The target was an ABM domain-containing protein from Cryptococcaceae.

Target sequence: MSFVKYVAFIAKEGKRQELLDLILQIRDEVLANEPGTKLFHVVVDPENGEIITWQHYENDQALEDRHNGKTHGLWLEKKGELVGSFVSRKLPFA

Starting minibinder: MSPEVRAVIARDRELGGRISVLRTRLARVAARMAAGPTPELQREYRRIKSQADAVREQRSQVAPL

Folding the sequences together gives this model.
């Protein structure tokens, strides 16, 4: 069953552009290499600078492939210095 | 690498290992059900799947991308 992962990030002070650049790099690599990730959108809320991601996974295996993928180690290494807080939700399609 | 980053990576890998074990167990139950489904096998399948789904949610909170 396909689903959406919605993740909203607030970067640590002074780190928003670095966090955005990393997320965009991950998006590009995921879309190139992980066919189970059907869409990966990244937007910035202009009111508060929040970085919002929206990812469409075709099934749970696709999400596991994401977490076992090439960029996941880099993400885990970097997120602590870049991310202040986040909200993550797994949502069904209507 | 900071101790905090090491702990996050270790937690992520631990959760990934738990998912792998549960997926293997789930595959074994599915194979037995294909050979002869019973209410006991169906209950076991649902139990293991529920456990795996819970661990996947925990992993998503460690690694939101």
């Amino acid at each position: 069953m396909s689903f959406v992962k919605y993740v909203a990030f607030i970067a640590k002070e002074g780190k928003r552009q670095e966090l955005l650049d990393l997320i965009l790099q991950i998006r590009d690599e995921v879309l190139a290499n992980e066919p189970g990730t059907k869409l990966f959108h990244v937007v910035v809320d202009p009111e508060n600078g929040e970085i919002i991601t929206w990812q469409h996974y075709e099934n749970d295996q696709a999400l596991e492939d994401r977490h076992n993928g090439k960029t996941h180690g880099l993400w885990l290494e970097k997120k602590g210095e870049l991310v202040g807080s986040f909200v993550s939700r797994k949502l069904p399609f209507a | 690498m900071s101790p905090e980053v090491r702990a996050v990576i270790a937690r992520d890998r631990e959760l990934g290992g738990r998912i792998s074990v549960l997926r293997t167990r789930l595959a074994r139950v599915a194979a037995r059900m294909a050979a002869g489904p019973t209410p006991e096998l169906q209950r076991e399948y649902r139990r293991i799947k529920s456990q795996a789904d819970a661990v996947r949610e925990q992993r998503s909170q460690v690694a939101p991308l």

Every structure and binding outcome here was predicted, and none was measured.

## Mutant 1

For M1->K + I9->M + D12->V, predicted affinity was lower than for the starting design, which remained the template. On the binder's first helix, I9 and D12 had rested against target L76, and D12 had hydrogen-bonded to target H72; M1 only grazed the target. Valine could not make that bond, but the mutant had no reliable placement, and no single swap could be blamed.

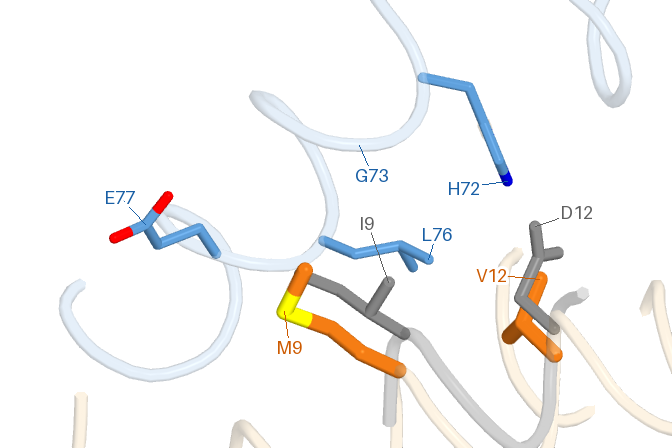
Binder swaps D12->V and I9->M near target H72 and L76, with old side chains gray, new ones orange and target residues blue. Each close-up shows one of several predicted models, with close polar atoms joined by dashes; the text follows the consensus of the predictions, so the two can differ.

## Mutant 2

Carrying V8->T + R13->L + L65->M, the binder was probably weaker than the template. Binder V8 and R13 had been marginal contacts, whereas the C-terminal L65 had filled a hydrophobic pocket of target F9, I23, I26, F40 and W75. Flexible methionine may have suited it less, though the uncertain pose and accompanying swaps left that open.

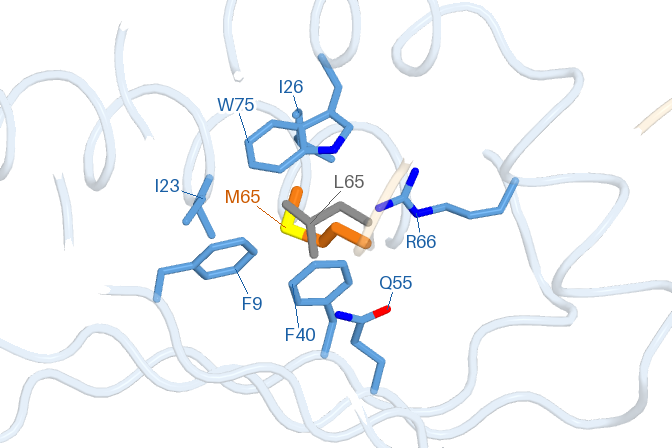
Binder L65->M with target F9, I23, I26, F40 and W75.

## Mutant 3

In silico, the I19->H mutant's affinity declined. Binder I19, on the first helix, had leaned on target E64. Histidine is more polar and differently shaped, but no dependable pose emerged to show why it fared worse.

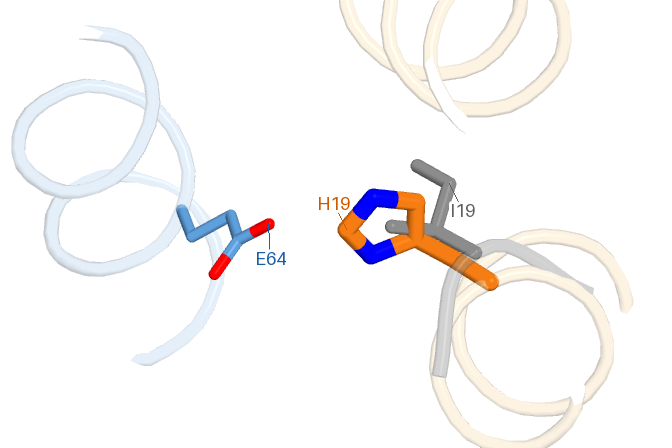
Binder I19->H beside target E64.

## Mutant 4

The model said A63->M weakened the interface. Binder A63, at the end of the second helix, had lightly brushed target H67, H72, W75 and L76. The mutant could not be placed with confidence; a long side chain may have lacked room among those neighbours.

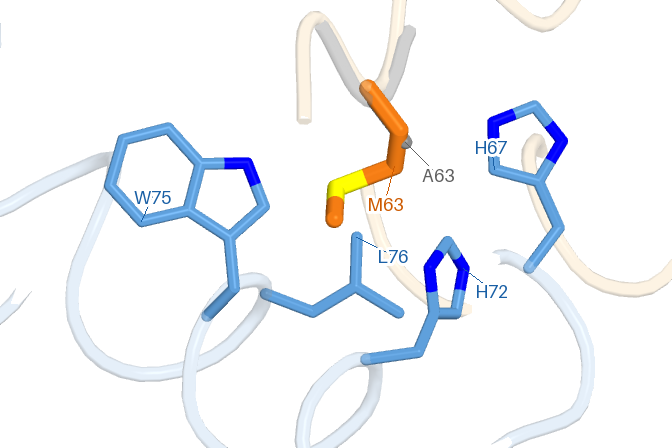
Binder A63->M with target H67, H72, W75 and L76.

## Mutant 5

As for L65->F, the binder was predicted to bind better, and this became the template. Binder F65 kept leucine's pocket contacts and backbone hydrogen bond to target R66, and added a backbone bond to target Y57. The larger ring plausibly filled this aromatic-rich pocket more fully. Binder V8, D12 and A63 also settled against the target, while V62 lost its backbone bond to target K79.

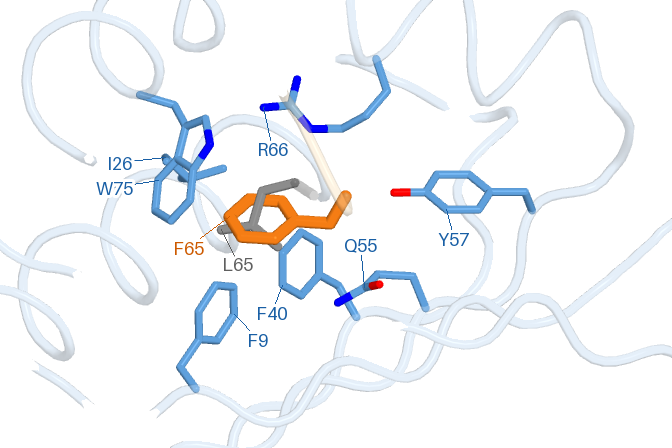
Binder L65->F among target F9, F40, Y57, R66 and W75.

## Mutant 6

With V21->E, predicted affinity was similar, and the template stayed. Neither side chain at this first-helix position made lasting contact with the target, which probably explained why the added charge mattered little.

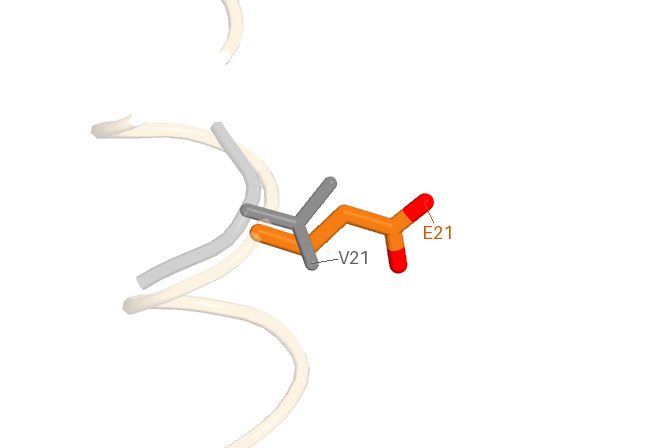
Binder V21->E, with no target residue near enough to draw.

## Mutant 7

Carrying R23->A + R56->Q + F65->L, the binder was probably no different in strength, so the template was kept. Binder A23 gave up arginine's contacts with target Q61 and E64. Binder Q56 traded salt bridges to target D60 and E64 for contact with target L63 and a hydrogen bond to target K90, while L65 stayed in the pocket without touching target F9. New salt bridges, from binder K49 to target D60 and binder R59 to target E64, may have offset the losses.

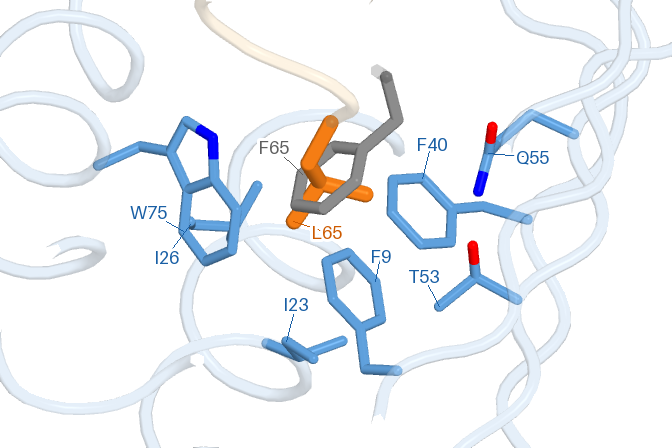
Binder F65->L with target F9, I23, I26, F40 and W75.

## Mutant 8

In silico, G16->K + R56->Q + S60->D improved affinity, and all three swaps entered the template. Binder K16 reached from the first helix to hydrogen-bond with target N68, where glycine had made no steady contact. On the second helix, binder D60 turned serine's hydrogen bond with target K5 into a salt bridge. Binder Q56 lost arginine's salt bridges, though R59 gained one to target E64. The new polar contacts plausibly outweighed the losses, but no swap was tested alone here.

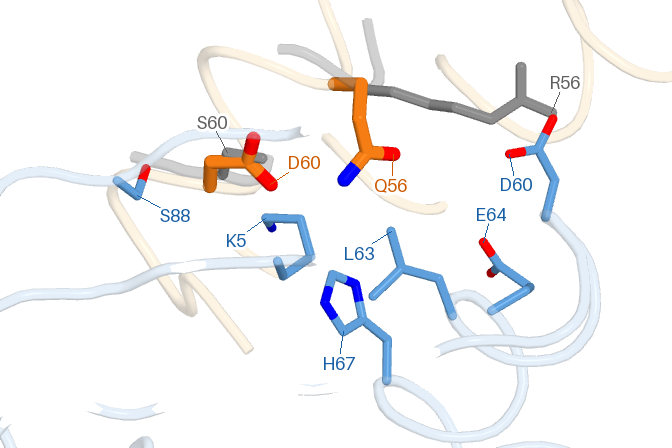
Binder R56->Q and S60->D near target K5, D60 and E64.

## Mutant 9

The model said Q61->F + F65->G greatly weakened the interface. Binder F61 lay against target F86 and S88, where glutamine had made little contact, but G65 left the pocket empty. The pose shifted, and binder D12 and K16 lost their hydrogen bonds to target H72 and N68. Removal of the anchoring ring was the likelier cause.

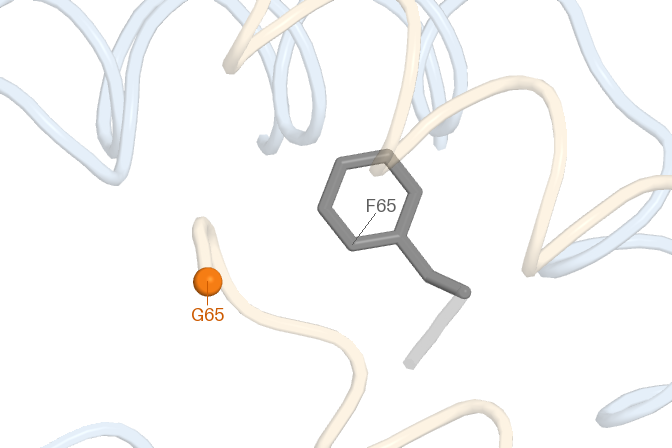
Binder F65->G, with the old binder laid onto the new pose and no target residue near enough to draw.

## Mutant 10

As for P64->M, the binder ended up binding worse in the prediction. In the binder's tail, P64 had touched target V7, F9, W75 and F86, with a backbone hydrogen bond to target K5. Methionine lost target V7 and K5 but gained K79, V83 and a backbone bond to S88. Giving up proline's rigidity may have cost more than these contacts returned.

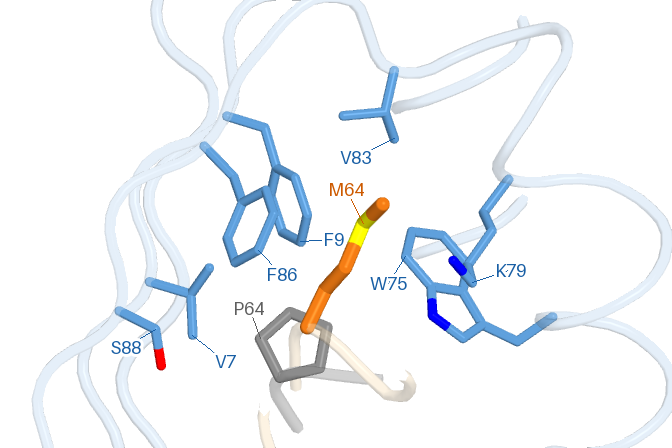
Binder P64->M with target V7, F9, W75, K79, V83, F86 and S88.

## Mutant 11

For R23->K + P64->W, predicted affinity was higher, and the pair joined the template. Binder R23 had by then only skimmed the target; K23 hydrogen-bonded to target Q61 and formed a salt bridge with target E64. Binder W64 left proline's contacts with target K5, V7, F9 and W75 and lay against K79, V83 and F86. Contacts elsewhere changed just as they had with methionine, so the gain probably came from the broad, rigid ring, the lysine, or both.

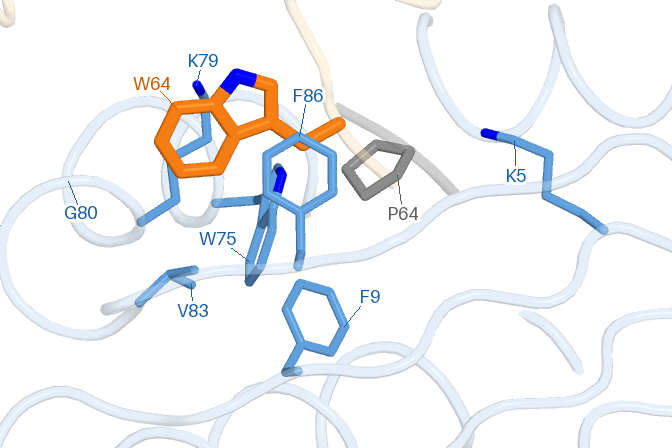
Binder P64->W beside target K79, V83 and F86.

## Mutant 12

Carrying K16->L + V62->I + F65->H, the binder was probably far weaker than the template. Binder K16 had touched target N68, V62 had bonded through its backbone to target K79, and F65 had filled the pocket. No trustworthy pose was found. Burying polar histidine among hydrophobic side chains was a plausible cause, though it was not isolated.

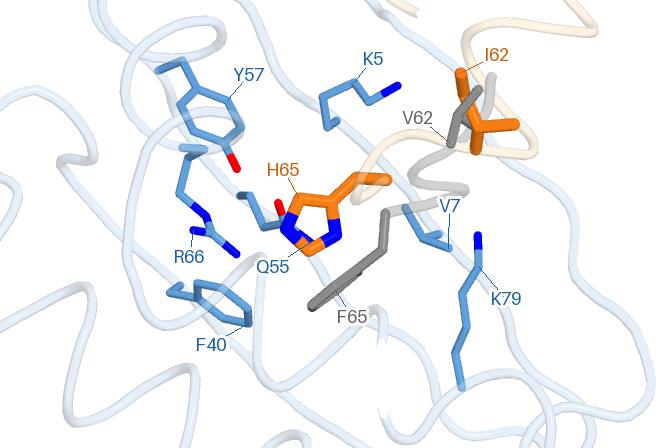
Binder F65->H and V62->I with target V7, F40, R66 and K79.

## Mutant 13

In silico, the D12->H + Q56->H + A63->K mutant's affinity fell sharply, and its pose was uncertain. Binder Q56 had contributed little, but D12 had bonded to target H72, and A63 had sat against target H67 with a backbone bond to target W75. Losing the aspartate or crowding alanine's site with a long, charged lysine could each have hurt.

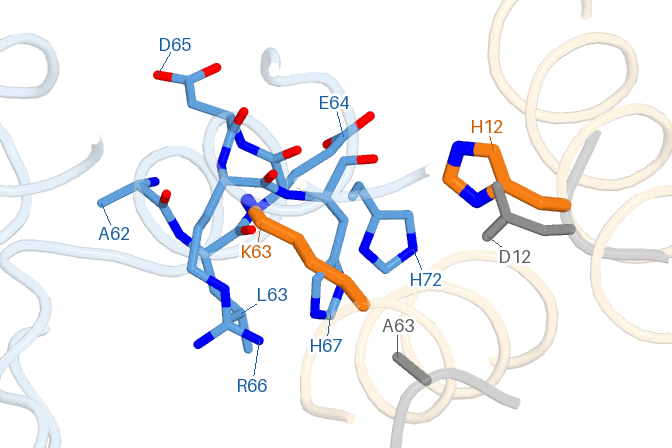
Binder A63->K and D12->H, laid onto the earlier design's pose, near target R66, H67 and H72.

## Mutant 14

The model said Q56->R strengthened the interface, and the swap was carried into the template. Where glutamine had scarcely reached the target, binder R56 lay against target D60 and formed a salt bridge with target E64, on which binder K23 now also rested. A long, positive side chain evidently suited this acidic patch, suggesting that mutant 8 had improved despite losing it.

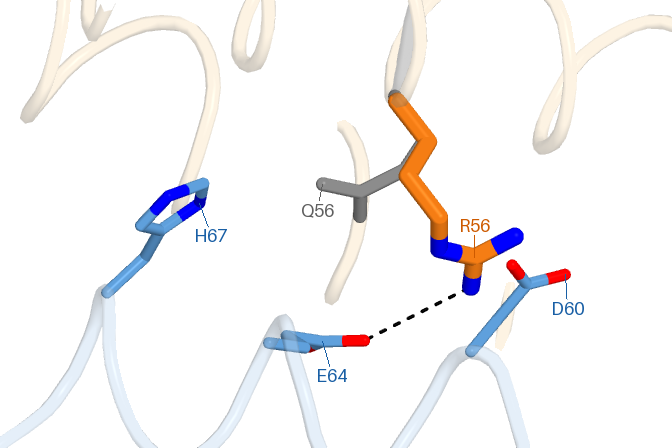
Binder Q56->R with target D60, E64 and H67.

## Mutant 15

As for F65->T, the binder was expected to bind worse. Binder T65 hydrogen-bonded to target Q55 and, through its backbone, to target H67, but of the ring's hydrophobic partners it kept only W75. Binder R56 also slipped off target D60. Polar bonds apparently could not replace a filled pocket.

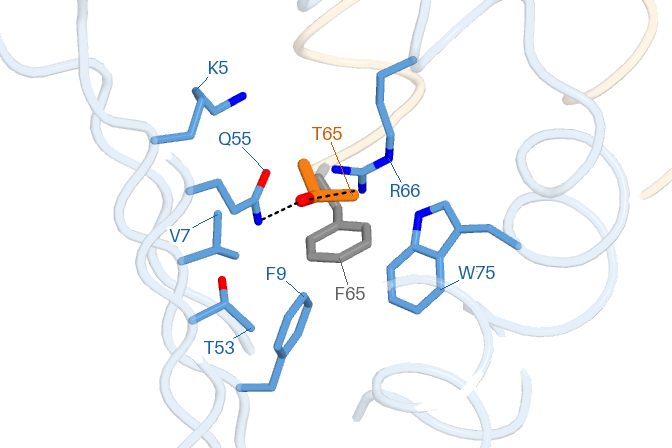
Binder F65->T with target V7, F9, Q55 and W75.

## Mutant 16

With D12->E, predicted affinity was lower. Binder E12 still touched target L76 but lost the hydrogen bond to target H72, and binder K16 came away from target N68. Since the charge was unchanged, aspartate's shorter reach seemed to be what mattered.

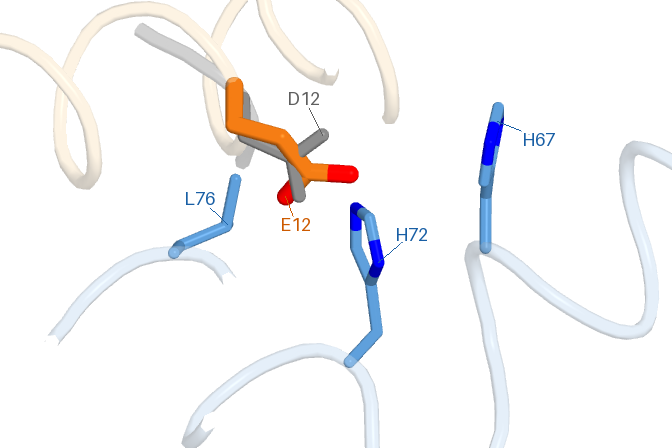
Binder D12->E near target H67, H72 and L76.

## Mutant 17

Carrying V62->N + A63->P, the binder was probably much weaker than the template. Both binder positions kept their backbone bonds, to target K79 and W75 respectively, and P63 added contact with target H72. Binder R56 lost contact with target D60, and F65 with target V7. These small changes did not explain so large a drop; proline may have strained the end of the helix.

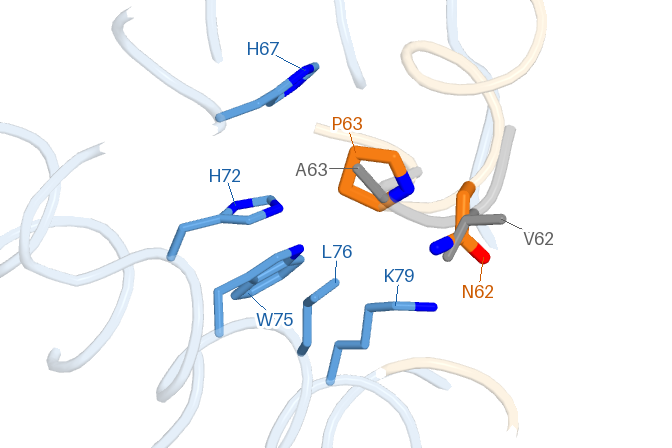
Binder V62->N and A63->P with target H67, H72, W75 and K79.

## What the predictions favored

The best design was mutant 14, predicted to bind far better than the start and with a confidently modelled interface. It carried G16->K + R23->K + S60->D + P64->W + L65->F, with R56 restored.

Final sequence: MSPEVRAVIARDRELKGRISVLKTRLARVAARMAAGPTPELQREYRRIKSQADAVREQRDQVAWF

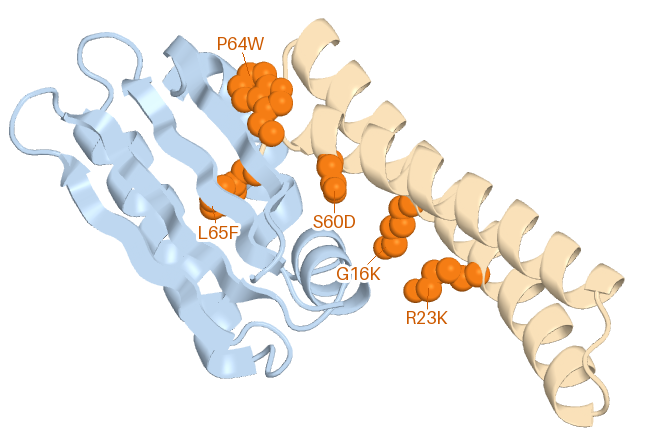
The final complex, with the target pale blue, the binder pale orange and side chains that differ from the start as orange spheres.

Above all, the predictions favored a large hydrophobic side chain at binder position 65, in the pocket formed by target F9, I23, I26, F40 and W75. Phenylalanine beat leucine in the direct comparison. Beside it, binder W64 covered target K79, V83 and F86, although its benefit was never separated from that of K23.

The target's acidic D60 and E64 favored positive partners, most clearly binder R56, with K23 also pairing with E64. Binder K16 and R59 met target N68. Binder D12 had the right length to bond to target H72, while V5, V8 and I9 lay along target L76 and E77. Binder D60 arrived in an improved mutant, but its salt bridge to target K5 was absent from the final model.

The predictions argued against small or polar residues at binder position 65, and against M64, E12 and H19. Binder position 63 was best left as alanine, since every mutant that replaced it fared worse, including methionine on its own.